Interviewer: A histidine sits on a helix of our target, a DNA primase from Winkia or possibly one domain of it, in a site rich in acidic side chains and dotted with hydrophobic ones.

The target sequence is: MRKKGKKVPRIPADQLGVDLAELVRNLRIVTSNRRGEELWVDVSNRRQLSRVAQGYAWLLEEVADCAGLARRDLLHGTEELSDSVDGDEDLDLLAVTLLENALASDMAGLQRALEDVDIEDVDIVAEIVGEMGGHLLRLQLEPAQVREALVQVADKYDADIADVVDGVEDEDEDEAEIEDVEIEDDEEEEW

The starting minibinder is: MEDFFLVVRRRERERGGEEVRVYRFFVEYYEGGRWKFFFKTPYSDDDDEEAEETEEELRRRFRR

Folding the sequences together gives this model.
Amino acid sequence: MRKKGKKVPRIPADQLGVDLAELVRNLRIVTSNRRGEELWVDVSNRRQLSRVAQGYAWLLEEVADCAGLARRDLLHGTEELSDSVDGDEDLDLLAVTLLENALASDMAGLQRALEDVDIEDVDIVAEIVGEMGGHLLRLQLEPAQVREALVQVADKYDADIADVVDGVEDEDEDEAEIEDVEIEDDEEEEW
Amino acid sequence: MEDFFLVVRRRERERGGEEVRVYRFFVEYYEGGRWKFFFKTPYSDDDDEEAEETEEELRRRFRR
């Protein structure tokens, strides 16, 4: 139980019933050269989706604090991501909205956004929330900075969770950064 | 300008015994000294032809 007697943030991810190691792993993956890979979060209803969104928001604030980013920079980043979604009924936009409300501690807004998520989509939206969380960090931080902050935050709670970050294998970029596989094709003009 | 990555995500889901494909695209591109993102989902999911058209449009748009 890690209570510091602070005034407001008193619902850490582990008290929400969300697997902190899983969220840490997902943020590491999406901010690495494996960023095209599927993220898995065990979600089957809107309550669990709400907990996951709040868990990510908490984790993002911890990472931001560790990396020297202000909370308002995270919120501004959500506006940038939202403006970058081309589509008016896009699951990407729903996920950013959930994350934005969670980061703003707007529980009424979070509840309203959750009601727009079809029950059949809660799992995919939960995945996208994690993706957007990682993109949010990458707007301000390089992959190495995110990795270092994730290790520091995880290590504060459990050294085994910090090992999860190191267990994500993306260290095969010792050479050059090779544009891989599923991400894109070359920068050729192929009309 | 030359630095962009296009990621195409395809999920196959089954509902009522029929396979449905959901496509999601995002572009990671370099502009103004930093990496930025752009996200697009074809309006008609489960439409491979529309997905190909979307992919080609994104490549054209972000290839300078």

How does the binder meet that histidine?

Designer: Its Phe26, Phe37 and Phe39 gather around the target's His135. Its third strand pairs with the backbone of the target's Ser84 and Asp86, while arginines on the first two strands reach acidic side chains. Every structure and binding outcome here comes from computation, not measurement. Each variant is compared with the template, the best design so far.

Interviewer: Do F4R, R13I, F38S and K40N improve complementarity with the target?

Designer: No, predicted binding worsens greatly, and no reliable pose emerges. The substitutions remove the charges that paired Arg13 with the target's Asp123 and Lys40 with its Asp86, plus the Phe38 ring resting on Asp86. Phe4 had no steady contact. Any of these losses could contribute.

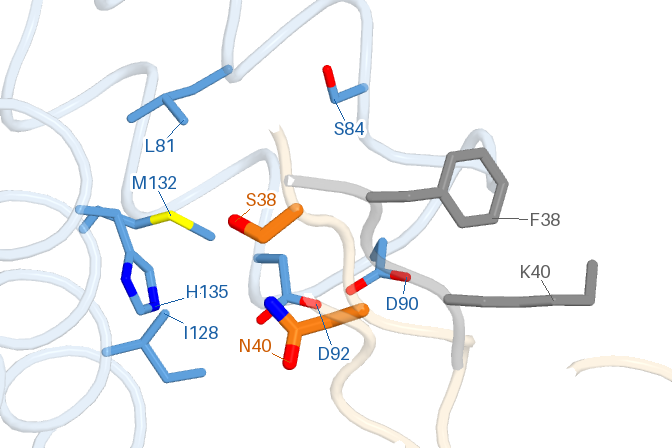
K40N and F38S, laid onto the template's pose near the target's Ser84, Asp90 and Asp92, with old side chains gray, new ones orange and target residues blue. Here and below, any dashes link polar atoms that lie close in one sampled model; a bond that most other predictions lack is treated as absent in the text.

Interviewer: Do V8I and F26I strengthen binding?

Designer: No, it is predicted to get much weaker. Val8 had no steady partner, while Phe26 lay against the target's His135. The variant has no trustworthy pose, so neither substitution can be singled out.

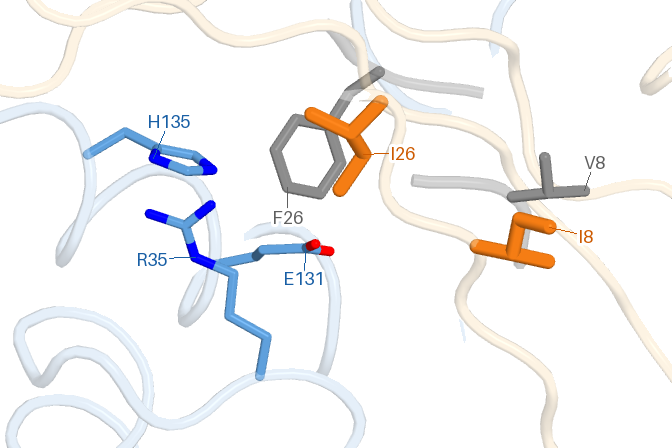
F26I and V8I, with the target's Arg35, Glu131 and His135.

Interviewer: Suppose R11M and R60I were introduced. What would happen?

Designer: Binding would probably weaken, and the pose becomes uncertain. Arg11 touched the target's Glu38 and formed a salt bridge with Glu127, which neutral methionine cannot do. Arg60, on the binder's helix, had no steady contact.

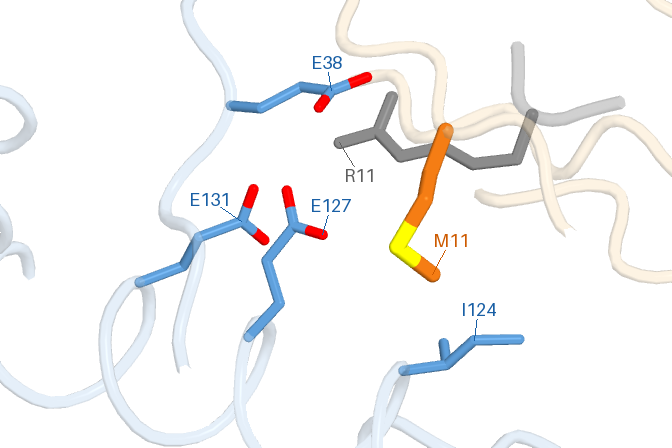
R11M, with the target's Glu38, Ile124 and Glu127.

Interviewer: Do F26I and P42V improve the fit?

Designer: Yes, predicted binding improves greatly, and this becomes the template. Ile26 only grazes the target's Glu131 and His135, and position 42 makes no steady contact either way. The binder shifts, and its Arg15 gains a salt bridge with the target's Asp121. Valine suits a strand better than proline, which may help. F26I has now appeared with opposite outcomes, so context seems to matter.

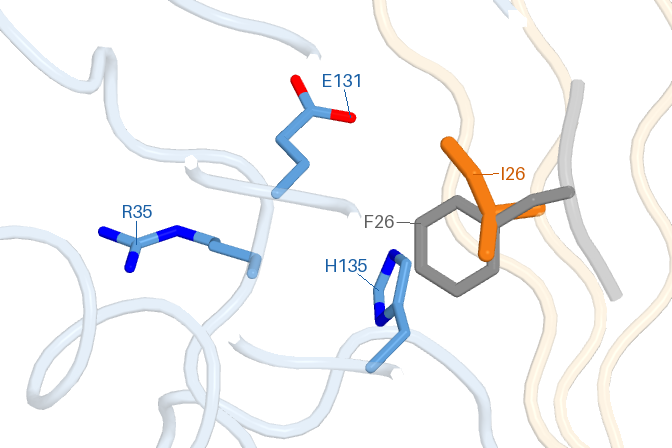
F26I, with the target's Arg35, Glu131 and His135.

Interviewer: Is binding stronger with I26F and Y43H?

Designer: No, it is predicted to be far weaker. Phe26 presses on the target's His135 again, while His43 brushes Leu91 but loses tyrosine's light touch on Glu89. In the shifted pose, the binder's Arg9 and Arg11 gain some contacts but stop packing against the target's Glu131 and Ile124, respectively. The restored ring may seat the sheet less well, though Y43H could also be responsible.

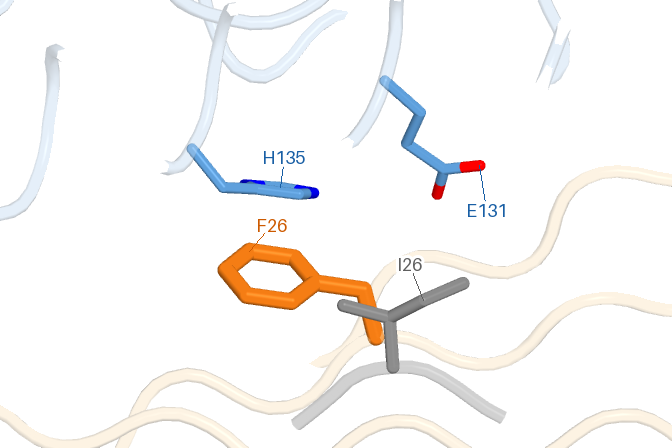
I26F, with the target's Glu131 and His135.

Interviewer: What would V7I and R11L do?

Designer: Probably little at all, so the template stays. Leu11 keeps arginine's packing on the target's Ile124 but gives up the Glu127 salt bridge, and the binder's Arg15 loses its own. Ile7 settles against the target's Arg35 and Gly36, where valine only skimmed Gly36, perhaps offsetting the losses.

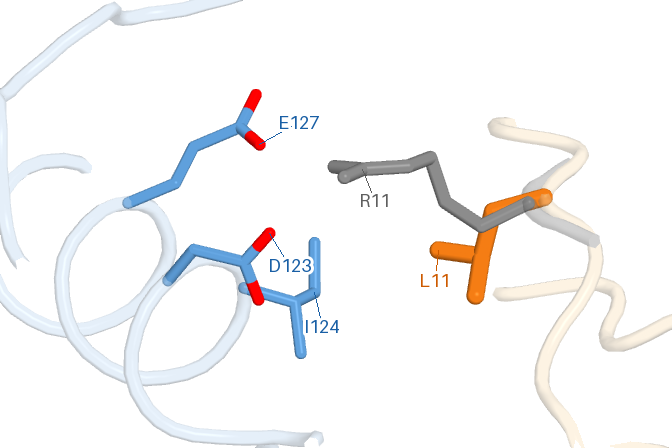
R11L, with the target's Asp123, Ile124 and Glu127.

Interviewer: Do E2D and F38P improve complementarity?

Designer: No, modelled binding worsens sharply. Position 2, in a loop, has no steady contact either way. Pro38 loses phenylalanine's packing on the target's Asp86. Despite new contacts elsewhere, the binder's Phe37 and Phe39 leave the target's Leu81, and Phe37 loses its backbone hydrogen bond to Ser84. Proline plausibly distorts this pairing strand.

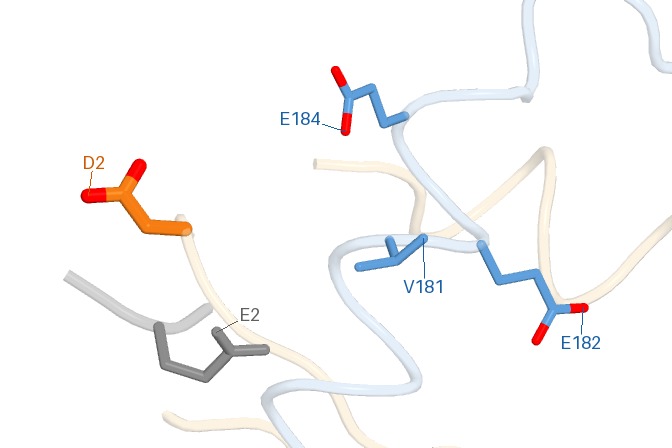
E2D, with the target's Val181, Glu182 and Glu184.

Interviewer: Do V8I and Y43I strengthen binding?

Designer: Yes, in the prediction, and they join the template. Ile8 just reaches the target's Gly36 and Glu188, and Ile43 grazes Leu91, which explains little. As the pose moves, the binder's Gly16 hydrogen-bonds to the target's Glu120, and Arg24 trades a salt bridge with Asp92 for one with Glu127. The benefit may lie in that reseating.

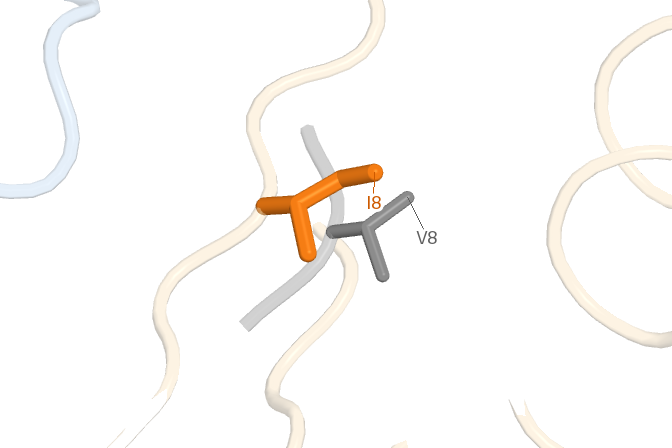
Close-up of V8I, with no target residue near enough to be drawn.

Interviewer: Suppose we make R15Q and F39I?

Designer: Binding would probably weaken a great deal. Gln15 turns the salt bridge with the target's Asp121 into a hydrogen bond. Ile39 still touches the target's Met132 and His135, but loses Leu81, Val85 and the backbone pairing with Asp86. A shorter, branched side chain seems unable to span that hydrophobic patch.

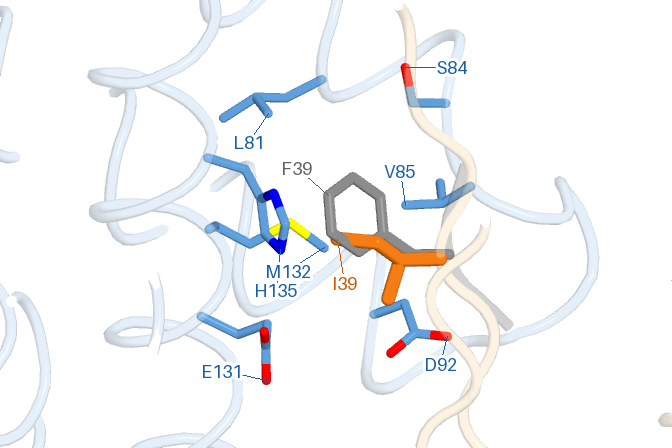
F39I, with the target's Leu81, Val85, Met132 and His135.

Interviewer: Is the fit better with R15H, E28L, W35D and I43Y?

Designer: No, predicted binding is much worse, with no dependable pose. Arg15 paired with the target's Asp121, and Glu28 with its Arg34 and His135. Histidine is shorter than arginine and mostly neutral, and leucine offers no polar contact. The binder's Trp35 and Ile43 touched only lightly. The blame cannot be apportioned.

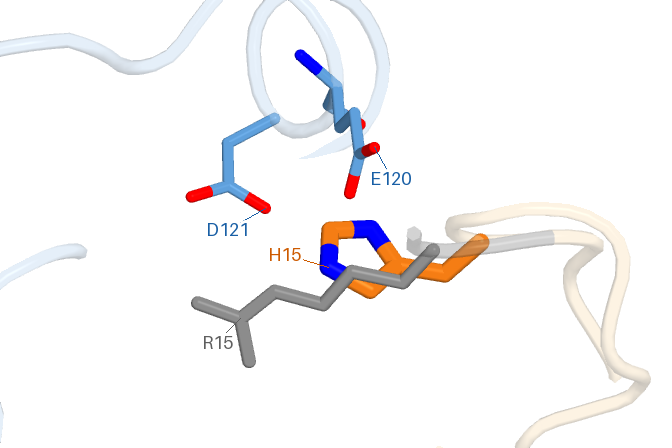
R15H, with the target's Glu120 and Asp121.

Interviewer: Do R9M and F37Y tighten binding?

Designer: No, it is expected to weaken. Met9 rests on the target's Gly36, without arginine's salt bridge to Glu131 or hydrogen bond to the Arg35 backbone. Tyr37 keeps the target's Ser84, His135 and Leu139 but loses Arg138. The lost charge pair is a plausible cause, though not isolated.

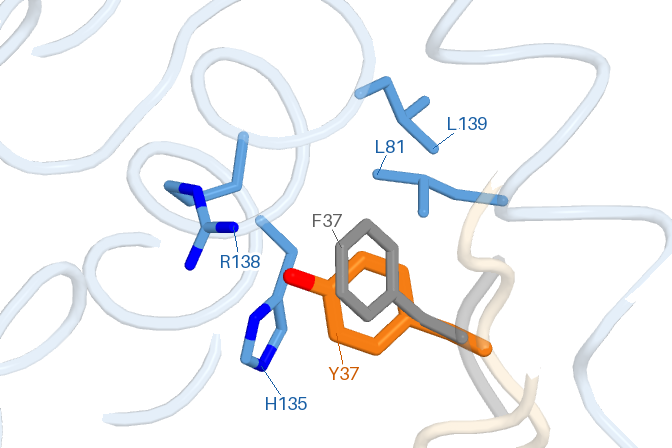
F37Y, with the target's Leu81, His135, Arg138 and Leu139.

Interviewer: What would happen with R13K, E18R, E19R and E56R?

Designer: Binding would likely improve, and all are carried forward. Lys13 keeps arginine's contacts with the target's Asp123 and Ile124 and adds a hydrogen bond to the Glu120 backbone. The binder's Glu28 also regains a salt bridge with the target's Arg138. The new arginines have no steady partners, but making the binder more positive may favor so acidic a target.

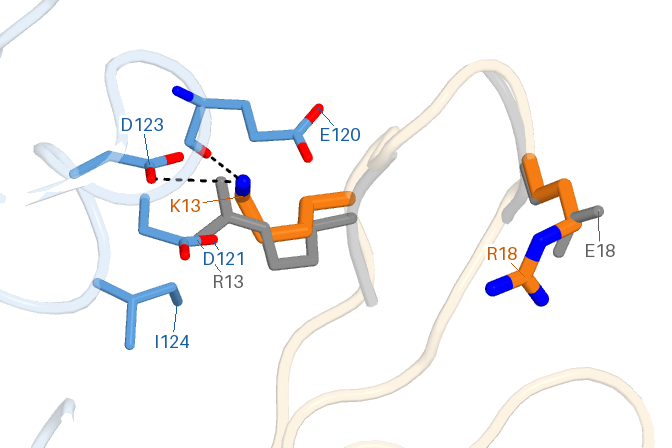
R13K and E18R, with the target's Glu120, Asp121, Asp123 and Ile124.

Interviewer: Do V22W and R24K improve complementarity?

Designer: No, computed binding worsens greatly. Trp22 lies on the target's Ile124 as valine did. Lys24 keeps the salt bridges to Glu127 and Glu131 but loses arginine's packing on Ile128. The binder's Phe5 and Arg9 also lose packing around the target's Arg34 to Leu39, so tryptophan's bulk may be displacing the sheet.

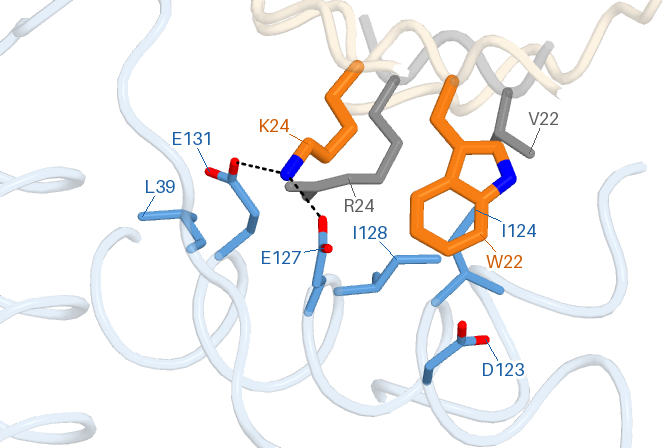
R24K and V22W, with the target's Ile124, Glu127, Ile128 and Glu131.

Interviewer: Do R9T, R15K, R24S and I26M strengthen binding?

Designer: No, it is predicted to be far weaker, and no convincing pose is found. Arg9 and Arg24 both paired with the target's Glu131, and threonine and serine lack their reach and charge. Lys15 stays positive, and Met26 stays hydrophobic. The lost salt bridges are the likeliest explanation.

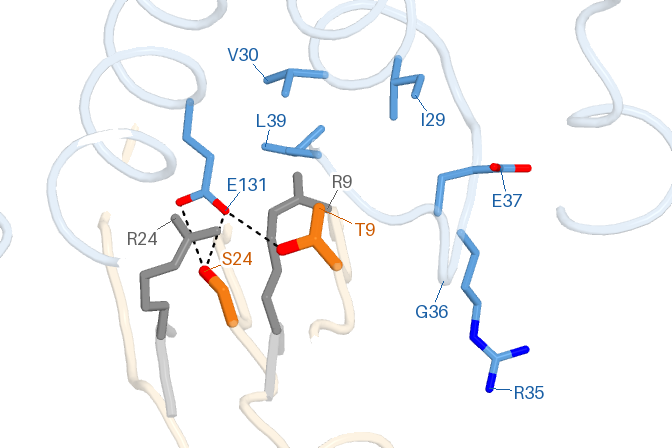
R9T and R24S, with the target's Gly36, Glu37, Leu39 and Glu131.

Interviewer: Suppose I8D, K13R, F37R and F38W were introduced?

Designer: Binding would probably fall steeply. Arg37 loses phenylalanine's packing on the target's His135, Arg138 and Leu139, and puts a positive charge beside Arg138, which should repel it. Arg13 now only skims the target's Asp123 and Ile124, Asp8 loses a faint contact with Gly36, and Trp38 keeps the old partners.

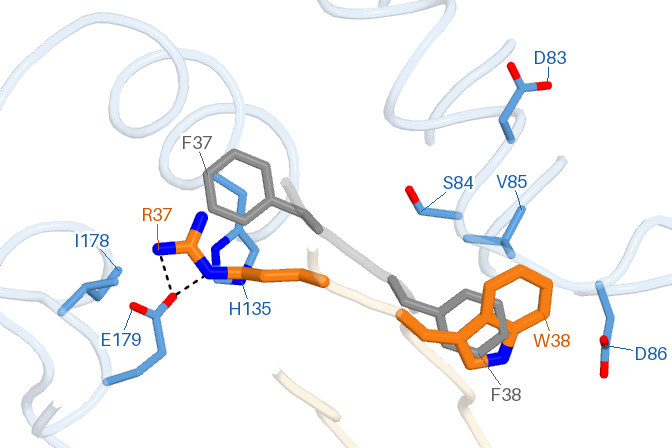
F37R and F38W, with the target's Ser84, Val85, Asp86 and His135.

Interviewer: Do R10Y and R11H make a better fit?

Designer: No, predicted binding worsens. Arg11 bridged the target's Asp123 and Glu127 and lay on Ile124, whereas His11 contacts only Glu38. Tyr10 loses a slight touch on Glu38. Since leucine at 11 kept Ile124 in a variant that held level, that packing may matter alongside charge.

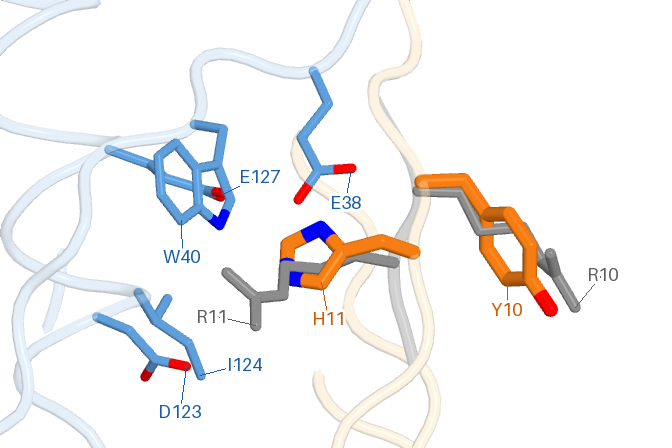
R11H and R10Y, with the target's Glu38, Asp123, Ile124 and Glu127.

Interviewer: Is binding stronger with V7I and F39M?

Designer: No, the prediction is weaker. Ile7 merely brushes the target's Arg34, where valine packed. Met39 reaches toward the target's Asp92 and Ile128, keeping Met132 but leaving Leu81, Val85, His135 and the Asp86 backbone. A flexible chain seems a poor stand-in for the broad ring.

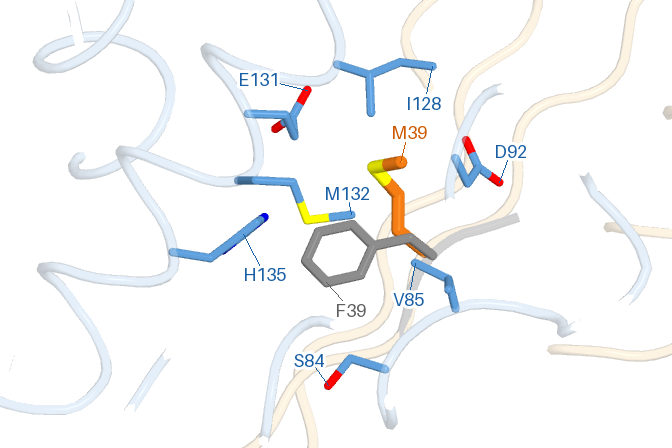
F39M, with the target's Val85, Asp92, Ile128, Met132 and His135.

Interviewer: Which design comes out best?

Designer: The one carrying V8I, R13K, E18R, E19R, F26I, P42V, Y43I and E56R. It is predicted to bind far better than the start, with a confidently modelled interface.

Its sequence is: MEDFFLVIRRREKERGGRRVRVYRFIVEYYEGGRWKFFFKTVISDDDDEEAEETERELRRRFRR

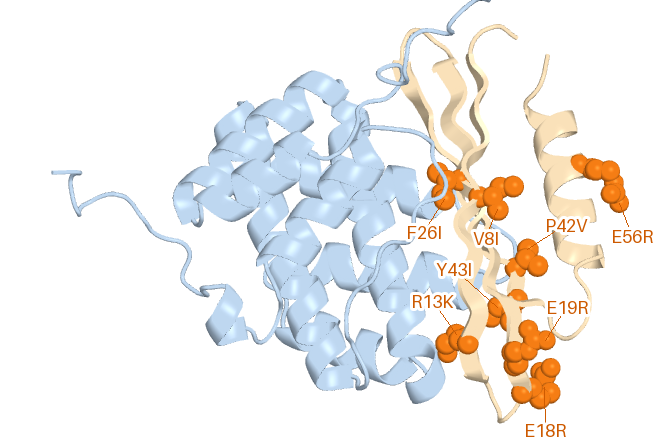
The whole final complex, with the target pale blue, the binder pale orange and side chains that differ from the start as orange spheres.

Interviewer: What does this target want from a binder?

Designer: The predictions favor a strand that pairs with the target's backbone from Ser84 to Asp88. On it, Phe39 covers the target's Leu81, Val85, Met132 and His135, Phe37 meets His135, Arg138 and Leu139, and Phe38 and Lys40 lie against Asp86.

They also favor long, positive side chains at binder positions 9, 11, 13, 15 and 24, facing the target's Asp121, Asp123, Glu127 and Glu131 while packing on Ile124 and Ile128. Position 11 may tolerate leucine. The binder's Glu28 answers the target's Arg34 and Arg138, and modest hydrophobic residues suit positions 22 and 26 in this pose.

They disfavor proline in the pairing strand, losing the ring at 39, positive charge at 37 and stripping away the interface's basic residues. Because substitutions always came in groups, each preference remains an inference.